Student: The target is thioredoxin from a Diorhovirus, and the binder is a nanobody. It covers a surface where strands, helices and loops meet, mixing greasy patches with charged spots.
Target sequence: MTVALIRTKGCQGCNIMVDILMQVVKAYAGSSGISFLIFDKTDVPNVILQYLGIKDFPTLVITSFERIVFDEEVVNCTLPKCKGDYFTILEGTQRYVDVTAAIEKYR
Starting nanobody: QVQLVESGGGLVQAGGSLRLSCAASGFTIDTKIMWWYRQAPGKEREWVAAINAEDGKTWYADSVKGRFTISRDNAKNTVYLQMNSLKPEDTAVYYCNVNVFLGYGGARAYWGQGTQVTVSA

Here is the predicted structure of the unmutated complex.
Amino acid sequence: MTVALIRTKGCQGCNIMVDILMQVVKAYAGSSGISFLIFDKTDVPNVILQYLGIKDFPTLVITSFERIVFDEEVVNCTLPKCKGDYFTILEGTQRYVDVTAAIEKYR
Amino acid sequence: QVQLVESGGGLVQAGGSLRLSCAASGFTIDTKIMWWYRQAPGKEREWVAAINAEDGKTWYADSVKGRFTISRDNAKNTVYLQMNSLKPEDTAVYYCNVNVFLGYGGARAYWGQGTQVTVSA
Repeated sequence: MTVALIRTKGCQGCNIMVDILMQVVKAYAGSSGISFLIFDKTDVPNVILQYLGIKDFPTLVITSFERIVFDEEVVNCTLPKCKGDYFTILEGTQRYVDVTAAIEKYR
Repeated sequence: QVQLVESGGGLVQAGGSLRLSCAASGFTIDTKIMWWYRQAPGKEREWVAAINAEDGKTWYADSVKGRFTISRDNAKNTVYLQMNSLKPEDTAVYYCNVNVFLGYGGARAYWGQGTQVTVSA
């Protein structure tokens, strides 16, 4: 399971979201099935941002995959449930409890 | 080629100090979040500390807060972990970690080979 925050420079809500994510990392310390990642948007290929429909920052991506990967089955699946089955996309600054609730949905 | 090389581990008595280094190559750390993890025998890998190399902001696991200090030197492309007041329960292999995208292959976690820290009673 992967929890990835995508942020950008000069973004107050991004800085708040980094701090909230680090509180989540503390709460899940010792959990082996969860990877926590933080990226600047310039480090994320545009095709990935477009595929996931990410237009605003911060954005939190939660997936059951051990890493954020795109394979032919995921990329070629155009049905709405395919993205919902593989990824949860939370745009904007989130509350701590909403992040933990989204994580527990995939556990 | 992304590489992380940890060094500075060793055997130390309880109450002692060690300074770990993580030398990075194949990328620049100055825009990244750099992470330290540790793994004791028979246990799962656990998070220890993180630093935003851009602005120097730091975060710590509760078990190490006040005893460990993470720092960076962007000019040397290196992250450090200063470990003070070491306890036998700090005995583990310590790993540094970074995550980067490699084109269409998605995000990849890069780990060093680790450095052993052993704290005797």
What does that surface offer a binder?

Tutor: Its greasy part is built from V18, M22 and V25 on helices, F36, L37, I38 and F39 on strands, and V44, P45, I48 and I68 around them. The charges sit among these: R7, K9, K26 and R67 are positive, D19, D40 and D43 negative. Nothing here is measured in a lab; the structures are modelled, and each effect is called from how a structure prediction model scores the interface. Residue numbers simply count along each chain, not by an antibody scheme.

Student: The first mutant is N52D, in CDR2. In the starting design, N52 only grazes the target's R7. What does the edit do?

Tutor: Computed binding goes up strongly, so N52D is carried forward into the best design so far. D52 now forms a salt bridge with R7, while Y104 in CDR3 loses its packing on V47. The likely reason is charge: an acid facing an arginine should attract it, where a neutral asparagine offers little.

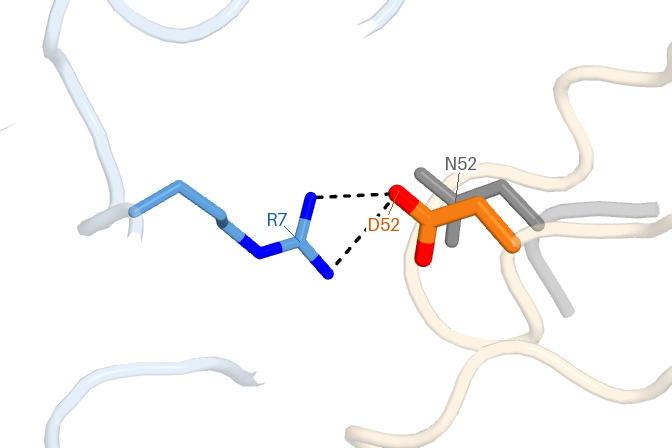
Close-up of N52D beside the target's R7, with the old side chain gray, the new one orange and the target's residues blue. The close-ups each come from a single predicted structure, whose polar contacts are dashed; the text goes by what most predictions agree on, which may be fewer bonds.

Student: Now E54D, also in CDR2. E54 packs on K9 and forms a salt bridge with it, but lies near the like charge of D40. Does a shorter acid matter?

Tutor: The edit is predicted to be harmless, with no real change, and the best design so far keeps E54. D54 holds the salt bridge with K9 but loses the packing, and the binder's W47 gains contact with M22. Keeping the same charge probably explains the small effect.

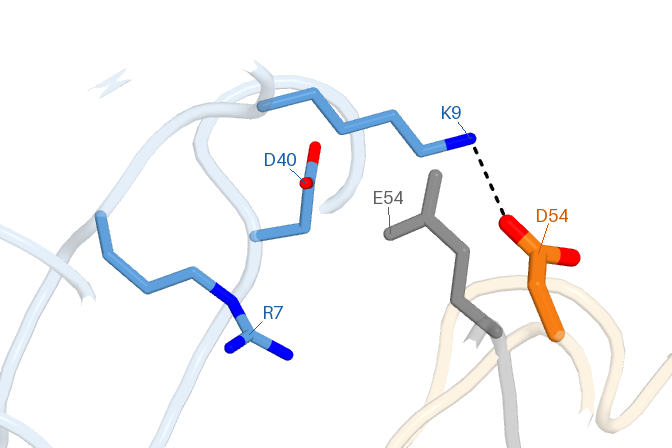
Close-up of E54D with the target's R7, K9 and D40.

Student: The next mutant joins two edits, I33Y/V100L. I33, in CDR1, packs on I38; V100, in CDR3, just brushes F39.

Tutor: Predicted affinity increases, plainly though less than with N52D, and both edits are carried forward. Y33 keeps I38 and adds packing and an H-bond to R7, while L100 still only brushes F39. Yet D52 loses its salt bridge with R7, and E54 loses the one with K9. The contacts therefore don't settle the reason, and the two edits can't be credited separately.

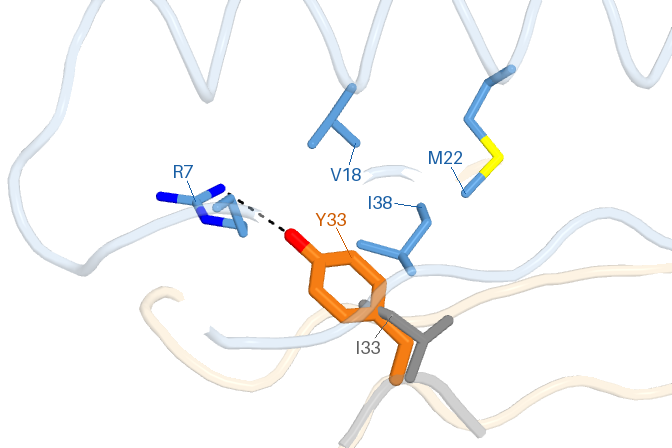
Close-up of I33Y with the target's R7, V18, M22 and I38.

Student: What about E54D again, on this new background? E54 now forms a salt bridge with R7, packs on K9 and makes an H-bond to the backbone of G10.

Tutor: Computed binding stays about level, and the edit is not kept. D54 has no steady contact with the target. Elsewhere, E44 gains an H-bond to S32 and W47 gains M22, while A50 loses M22. The shorter side chain may simply fall short, and the interface seems able to do without E54's contacts.

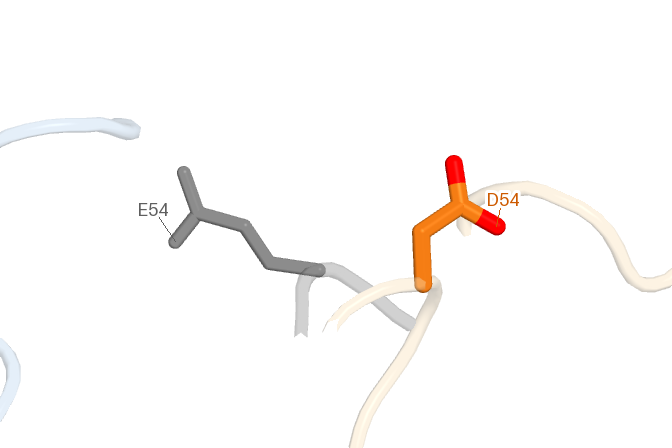
Close-up of E54D, with the old binder laid onto the new pose and no target residue close enough to be drawn.

Student: Three edits come together in K32T/Y33T/R108N. In CDR1, K32 packs on D43 and forms a salt bridge with it, and Y33 contacts R7 and I38. In CDR3, R108 sits near the like charge of R67.

Tutor: Taken together, they are computed to be neutral, so the best design so far stands. T32 merely grazes I38, T33 packs on I38 alone, and N108 makes an H-bond to R67. The binder's T31 also loses its H-bond to D43. Removing the like charge beside R67 may offset the contacts lost in CDR1, but the mutant can't separate the three effects.

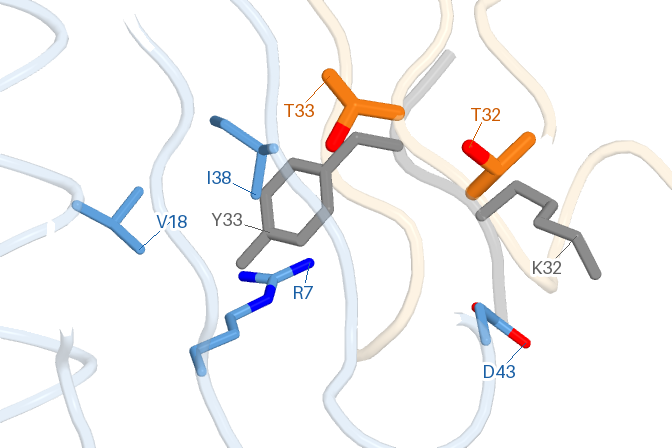
Close-up of Y33T and K32T with the target's R7, V18, I38 and D43.

Student: Consider K32N/L100S. K32 has its salt bridge and packing on D43, and L100 brushes F39.

Tutor: This pair is predicted to be very harmful and is dropped. N32 has no steady contact, S100 still only brushes F39, and T31 loses its H-bond to D43. N99 does gain an H-bond to the backbone of F36. Losing the positive charge opposite D43 may contribute, but K32T is tolerated in its own mutant, so that loss alone can't be assumed to explain the drop.

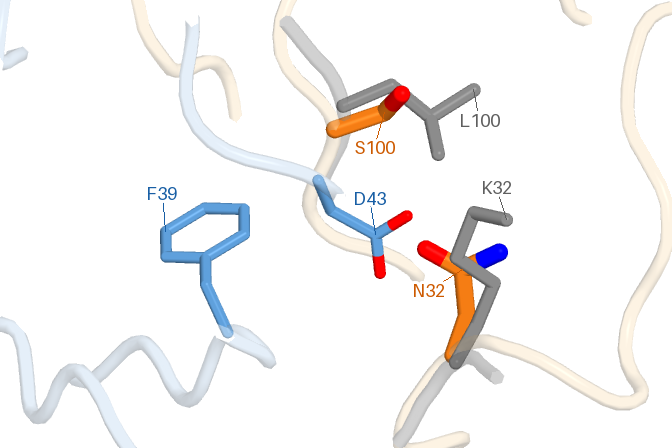
Close-up of K32N and L100S with the target's F39 and D43.

Student: E54D returns with a partner, as E54D/A109Q. E54 has its contacts with R7, K9 and G10; A109, in CDR3, has no steady contact.

Tutor: The calculation neither favors nor disfavors the pair, and neither edit is kept. D54 packs on K9 and forms a salt bridge with it, and Q109 makes an H-bond to S35. Position 54 again keeps its charge, which may be why little changes; the added H-bond brings no visible gain.

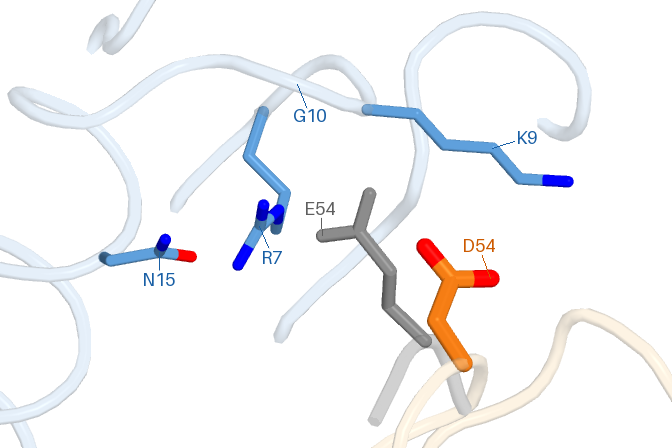
Close-up of E54D with the target's R7, K9, G10 and N15.

Student: E54L/Y104I takes away the charge at 54. E54 has the same three partners as before, and Y104, in CDR3, packs on P45 and V47.

Tutor: That mutant is also predicted to be harmless, and the best design so far is unchanged. L54 still packs on K9, while I104 has no steady contact. Y33 gives up R7 and packs on M22, and D52 regains its salt bridge with R7. Perhaps D52 makes up for the acid lost at 54.

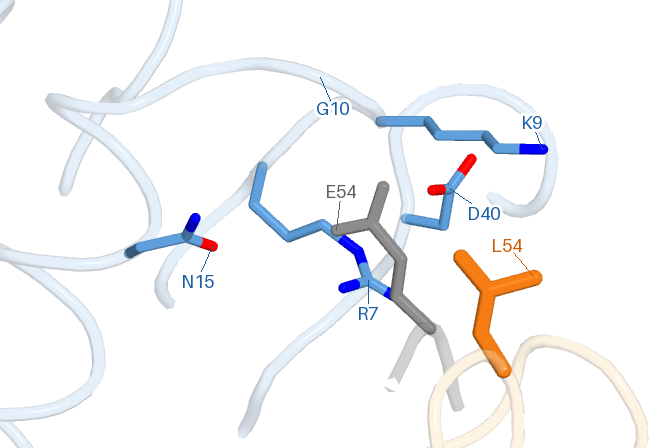
Close-up of E54L with the target's R7, K9, G10, N15 and D40.

Student: W35F trades one aromatic residue for another in CDR1. W35 packs on M22 and I38.

Tutor: It is strongly disfavored by the calculation, and W35 stays. F35 keeps no steady contact with the target. Phenylalanine is smaller than tryptophan, so it probably can't fill the same greasy space. As this is a single edit, the predicted loss belongs to position 35.

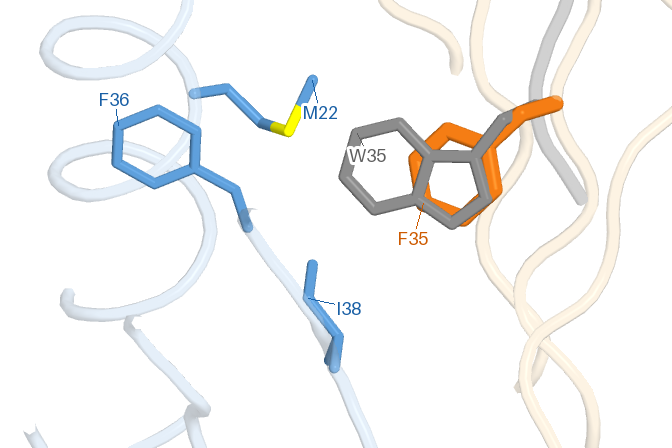
Close-up of W35F with the target's M22, F36 and I38.

Student: Y33H changes CDR1 alone. Y33 packs on R7 and I38 and makes an H-bond to R7.

Tutor: Predicted affinity hardly moves, and Y33 is retained. H33 leaves R7 and packs on M22 and I38. W35 shifts too, losing I38 but gaining V25 and F36, and E54 loses its packing on K9. Histidine still offers a ring to the greasy patch, which may be enough to hold things level.

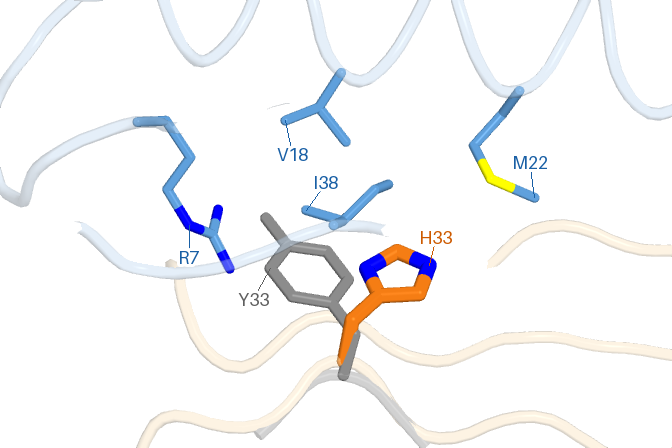
Close-up of Y33H with the target's R7, V18, M22 and I38.

Student: E54D/Y104G shortens two side chains. E54 contacts R7, K9 and G10, and Y104 packs on P45 and V47.

Tutor: The pair is computed to be harmless, and neither edit moves on. D54 and G104 both lack steady contact, and A50 loses M22. Since both side chains shrink at so little predicted cost, their old contacts seem dispensable here.

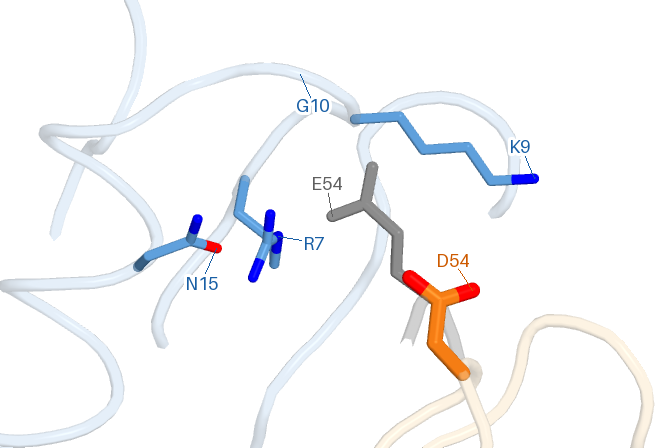
Close-up of E54D with the target's R7, K9, G10 and N15.

Student: K57R swaps one positive residue for another in CDR2, where K57 forms a salt bridge with D19.

Tutor: There is no clear change in computed binding, so K57 remains. R57 keeps the salt bridge and adds an H-bond to the backbone of N15. The shared positive charge likely accounts for the even result.

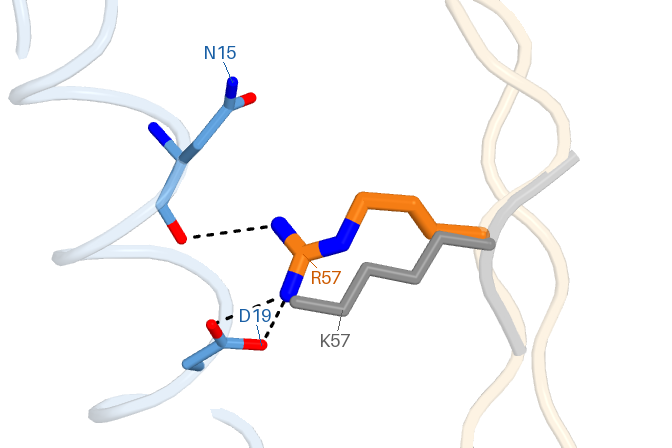
Close-up of K57R with the target's N15 and D19.

Student: L100W/A107Y puts two large residues into CDR3. L100 brushes F39; A107 packs on F39 and pairs backbone to backbone with I68.

Tutor: Predicted affinity decreases, plainly but not drastically, and both edits are left out. W100 still only brushes F39. Y107 packs on L37 and R67 and makes H-bonds to S35 and the backbone of E66, but it loses F39 and the pairing with I68. T31 and K32 also lose contacts with D43. Tyrosine may be too bulky for the spot alanine fills, though L100W shares the blame.

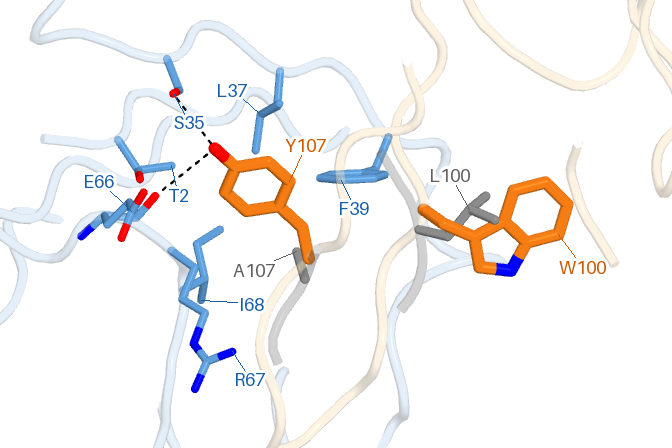
Close-up of A107Y and L100W with the target's T2, S35, L37, F39, E66, R67 and I68.

Student: What happens with W59F in CDR2? W59 packs on V18 and M22 and makes an H-bond to D19.

Tutor: The effect is predicted to be negligible, and W59 is kept. F59 still packs on V18 and M22 but has no H-bond to D19. An aromatic ring on the greasy helix seems to matter more than that H-bond.

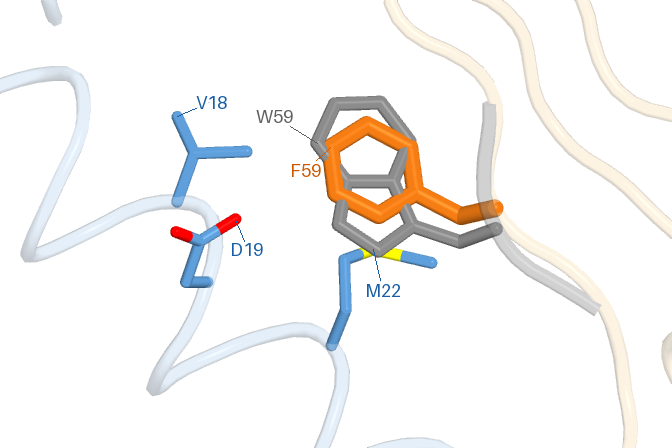
Close-up of W59F with the target's V18, D19 and M22.

Student: N99L makes CDR3 greasier. N99 packs on L37 and F39.

Tutor: Computed binding goes down sharply, and the edit is rejected. The model no longer places the binder with confidence, so there are no new contacts to interpret. Leucine lacks asparagine's polar group, which may matter, but without a reliable pose that stays a guess.

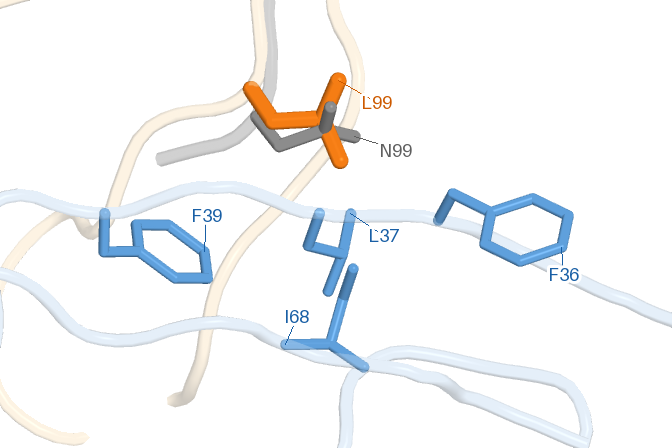
Close-up of N99L with the target's F36, L37, F39 and I68.

Student: K32F/N99K/F101D changes three positions. K32 holds D43, N99 packs on L37 and F39, and F101, in CDR3, packs on F39, V44, P45 and I48.

Tutor: The trio is computed to be highly unfavorable and goes no further. F32 and D101 make only fleeting contact, and K99 keeps L37 but loses F39. W47 gains a backbone H-bond with A29, and E44 now touches S32. Putting a charged aspartate where a phenylalanine met a greasy pocket is a likely cause, but no single edit is isolated.

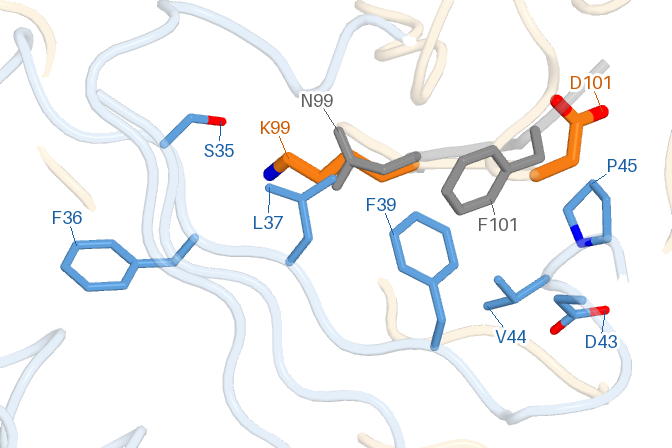
Close-up of F101D and N99K with the target's S35, F36, L37, F39, D43, V44 and P45.

Student: In Y33L/G103I, Y33 contacts R7 and I38, while G103, in CDR3, grazes P45.

Tutor: The mutant is predicted to be severely harmful, so Y33 and G103 stay. L33 packs on I38 only, and I103 grazes F70 instead. D52 even regains its salt bridge with R7. The contacts don't explain so large a drop: T33 also keeps just I38, and its mutant holds level. Isoleucine's bulk in place of glycine may be part of the trouble.

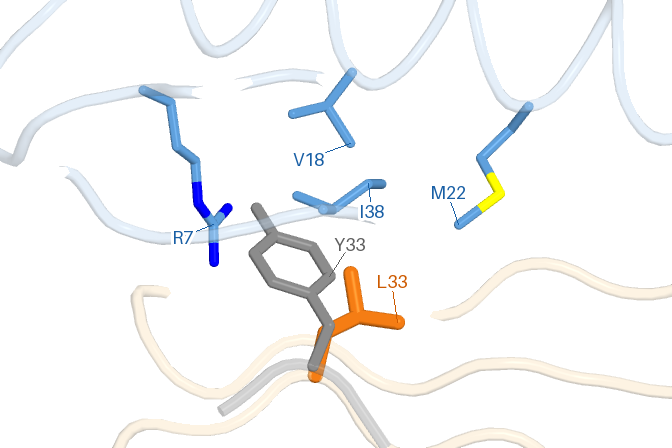
Close-up of Y33L with the target's R7, V18, M22 and I38.

Student: Y33F/E54Q/A107N touches three loops. Y33 contacts R7 and I38; E54 contacts R7, K9 and G10; A107 packs on F39 and pairs with the backbone of I68.

Tutor: The combination is favored by the calculation, a plain gain, and all three edits are carried forward. F33 packs on V18, M22 and I38, and Q54 makes an H-bond to D40. N107 keeps F39 and the backbone pairing, adds packing on R67, and its side chain makes an H-bond to the backbone of I68. D52 regains R7, while D62 loses its salt bridge with K26. The small polar N107 may help by adding an H-bond without losing the pairing, but credit is shared among three edits.

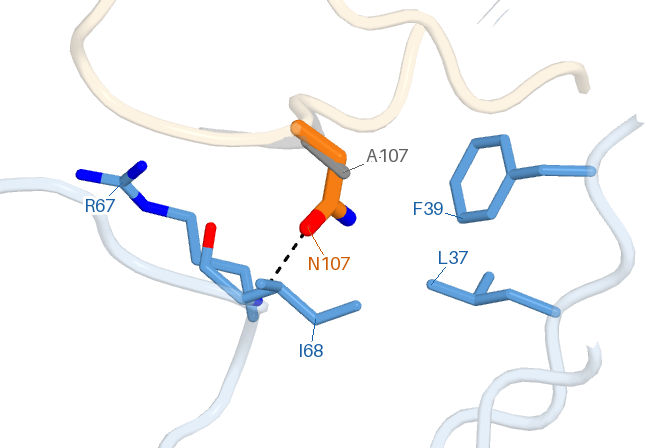
Close-up of A107N with the target's L37, F39, R67 and I68.

Student: On that background comes T31A/F33L/N99G. T31 makes a backbone H-bond to R7 and another H-bond to D43, F33 packs on V18, M22 and I38, and N99 packs on L37 and F39.

Tutor: Predicted affinity decreases steeply, and none of the three is kept. A31 retains only the backbone H-bond, L33 only I38, and G99 barely reaches L37 and F39. K32 and Q54 lose contacts too. Trimming three side chains at once probably strips away too much contact, though their shares are unknown.

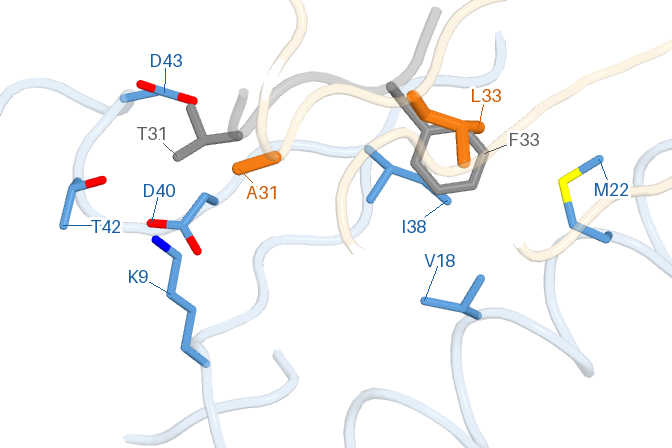
Close-up of F33L and T31A with the target's K9, V18, M22, I38, D40, T42 and D43.

Student: Which design comes out on top overall, and how does it differ from the start?

Tutor: It is the Y33F/E54Q/A107N mutant. Relative to the start it carries I33F/N52D/E54Q/V100L/A107N, and its predicted affinity is far higher.
Final nanobody: QVQLVESGGGLVQAGGSLRLSCAASGFTIDTKFMWWYRQAPGKEREWVAAIDAQDGKTWYADSVKGRFTISRDNAKNTVYLQMNSLKPEDTAVYYCNVNLFLGYGGNRAYWGQGTQVTVSA

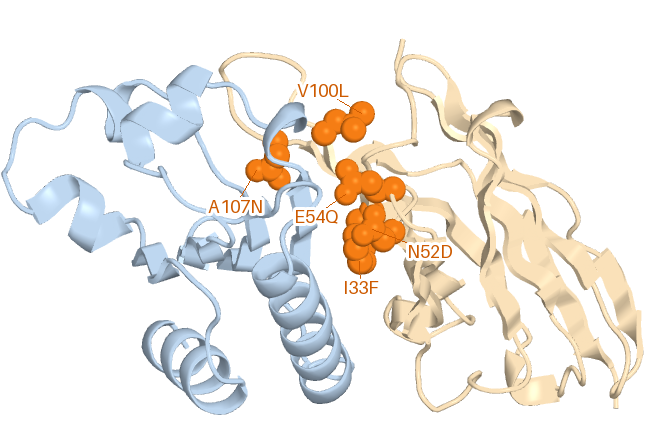
The whole final complex, with the target pale blue, the binder pale orange and the side chains that differ from the start as orange spheres.

Student: So what does this target want from a binder?

Tutor: The predictions favor large aromatic residues on the greasy surface. W35 is the clearest case, since even phenylalanine fails there. Position 59 accepts tryptophan or phenylalanine against V18 and M22. F101 fills the pocket of F39, V44, P45 and I48, and a charge there looks risky, though F101D is tried only in company. Position 33 is less strict: tyrosine, histidine and phenylalanine all do well, and threonine is tolerated in one mutant, but leucine appears only in mutants that fall sharply.

Charges are best matched to their opposites. An acid at 52 suits R7, and a positive residue at 57 suits D19. K32 suits D43, although the evidence for keeping it is mixed. At 54, aspartate, leucine and glutamine all appear without predicted harm, so that position is forgiving, as 104 seems to be.

In CDR3, N99 is best left alone: leucine fails by itself, and lysine and glycine fail in company. At 107, a small residue that keeps the backbone pairing with I68 looks better than a bulky one, with asparagine the favored choice so far. What to avoid, then, is shrinking W35, replacing N99, or crowding position 107. Whether any of these designs really binds remains untested.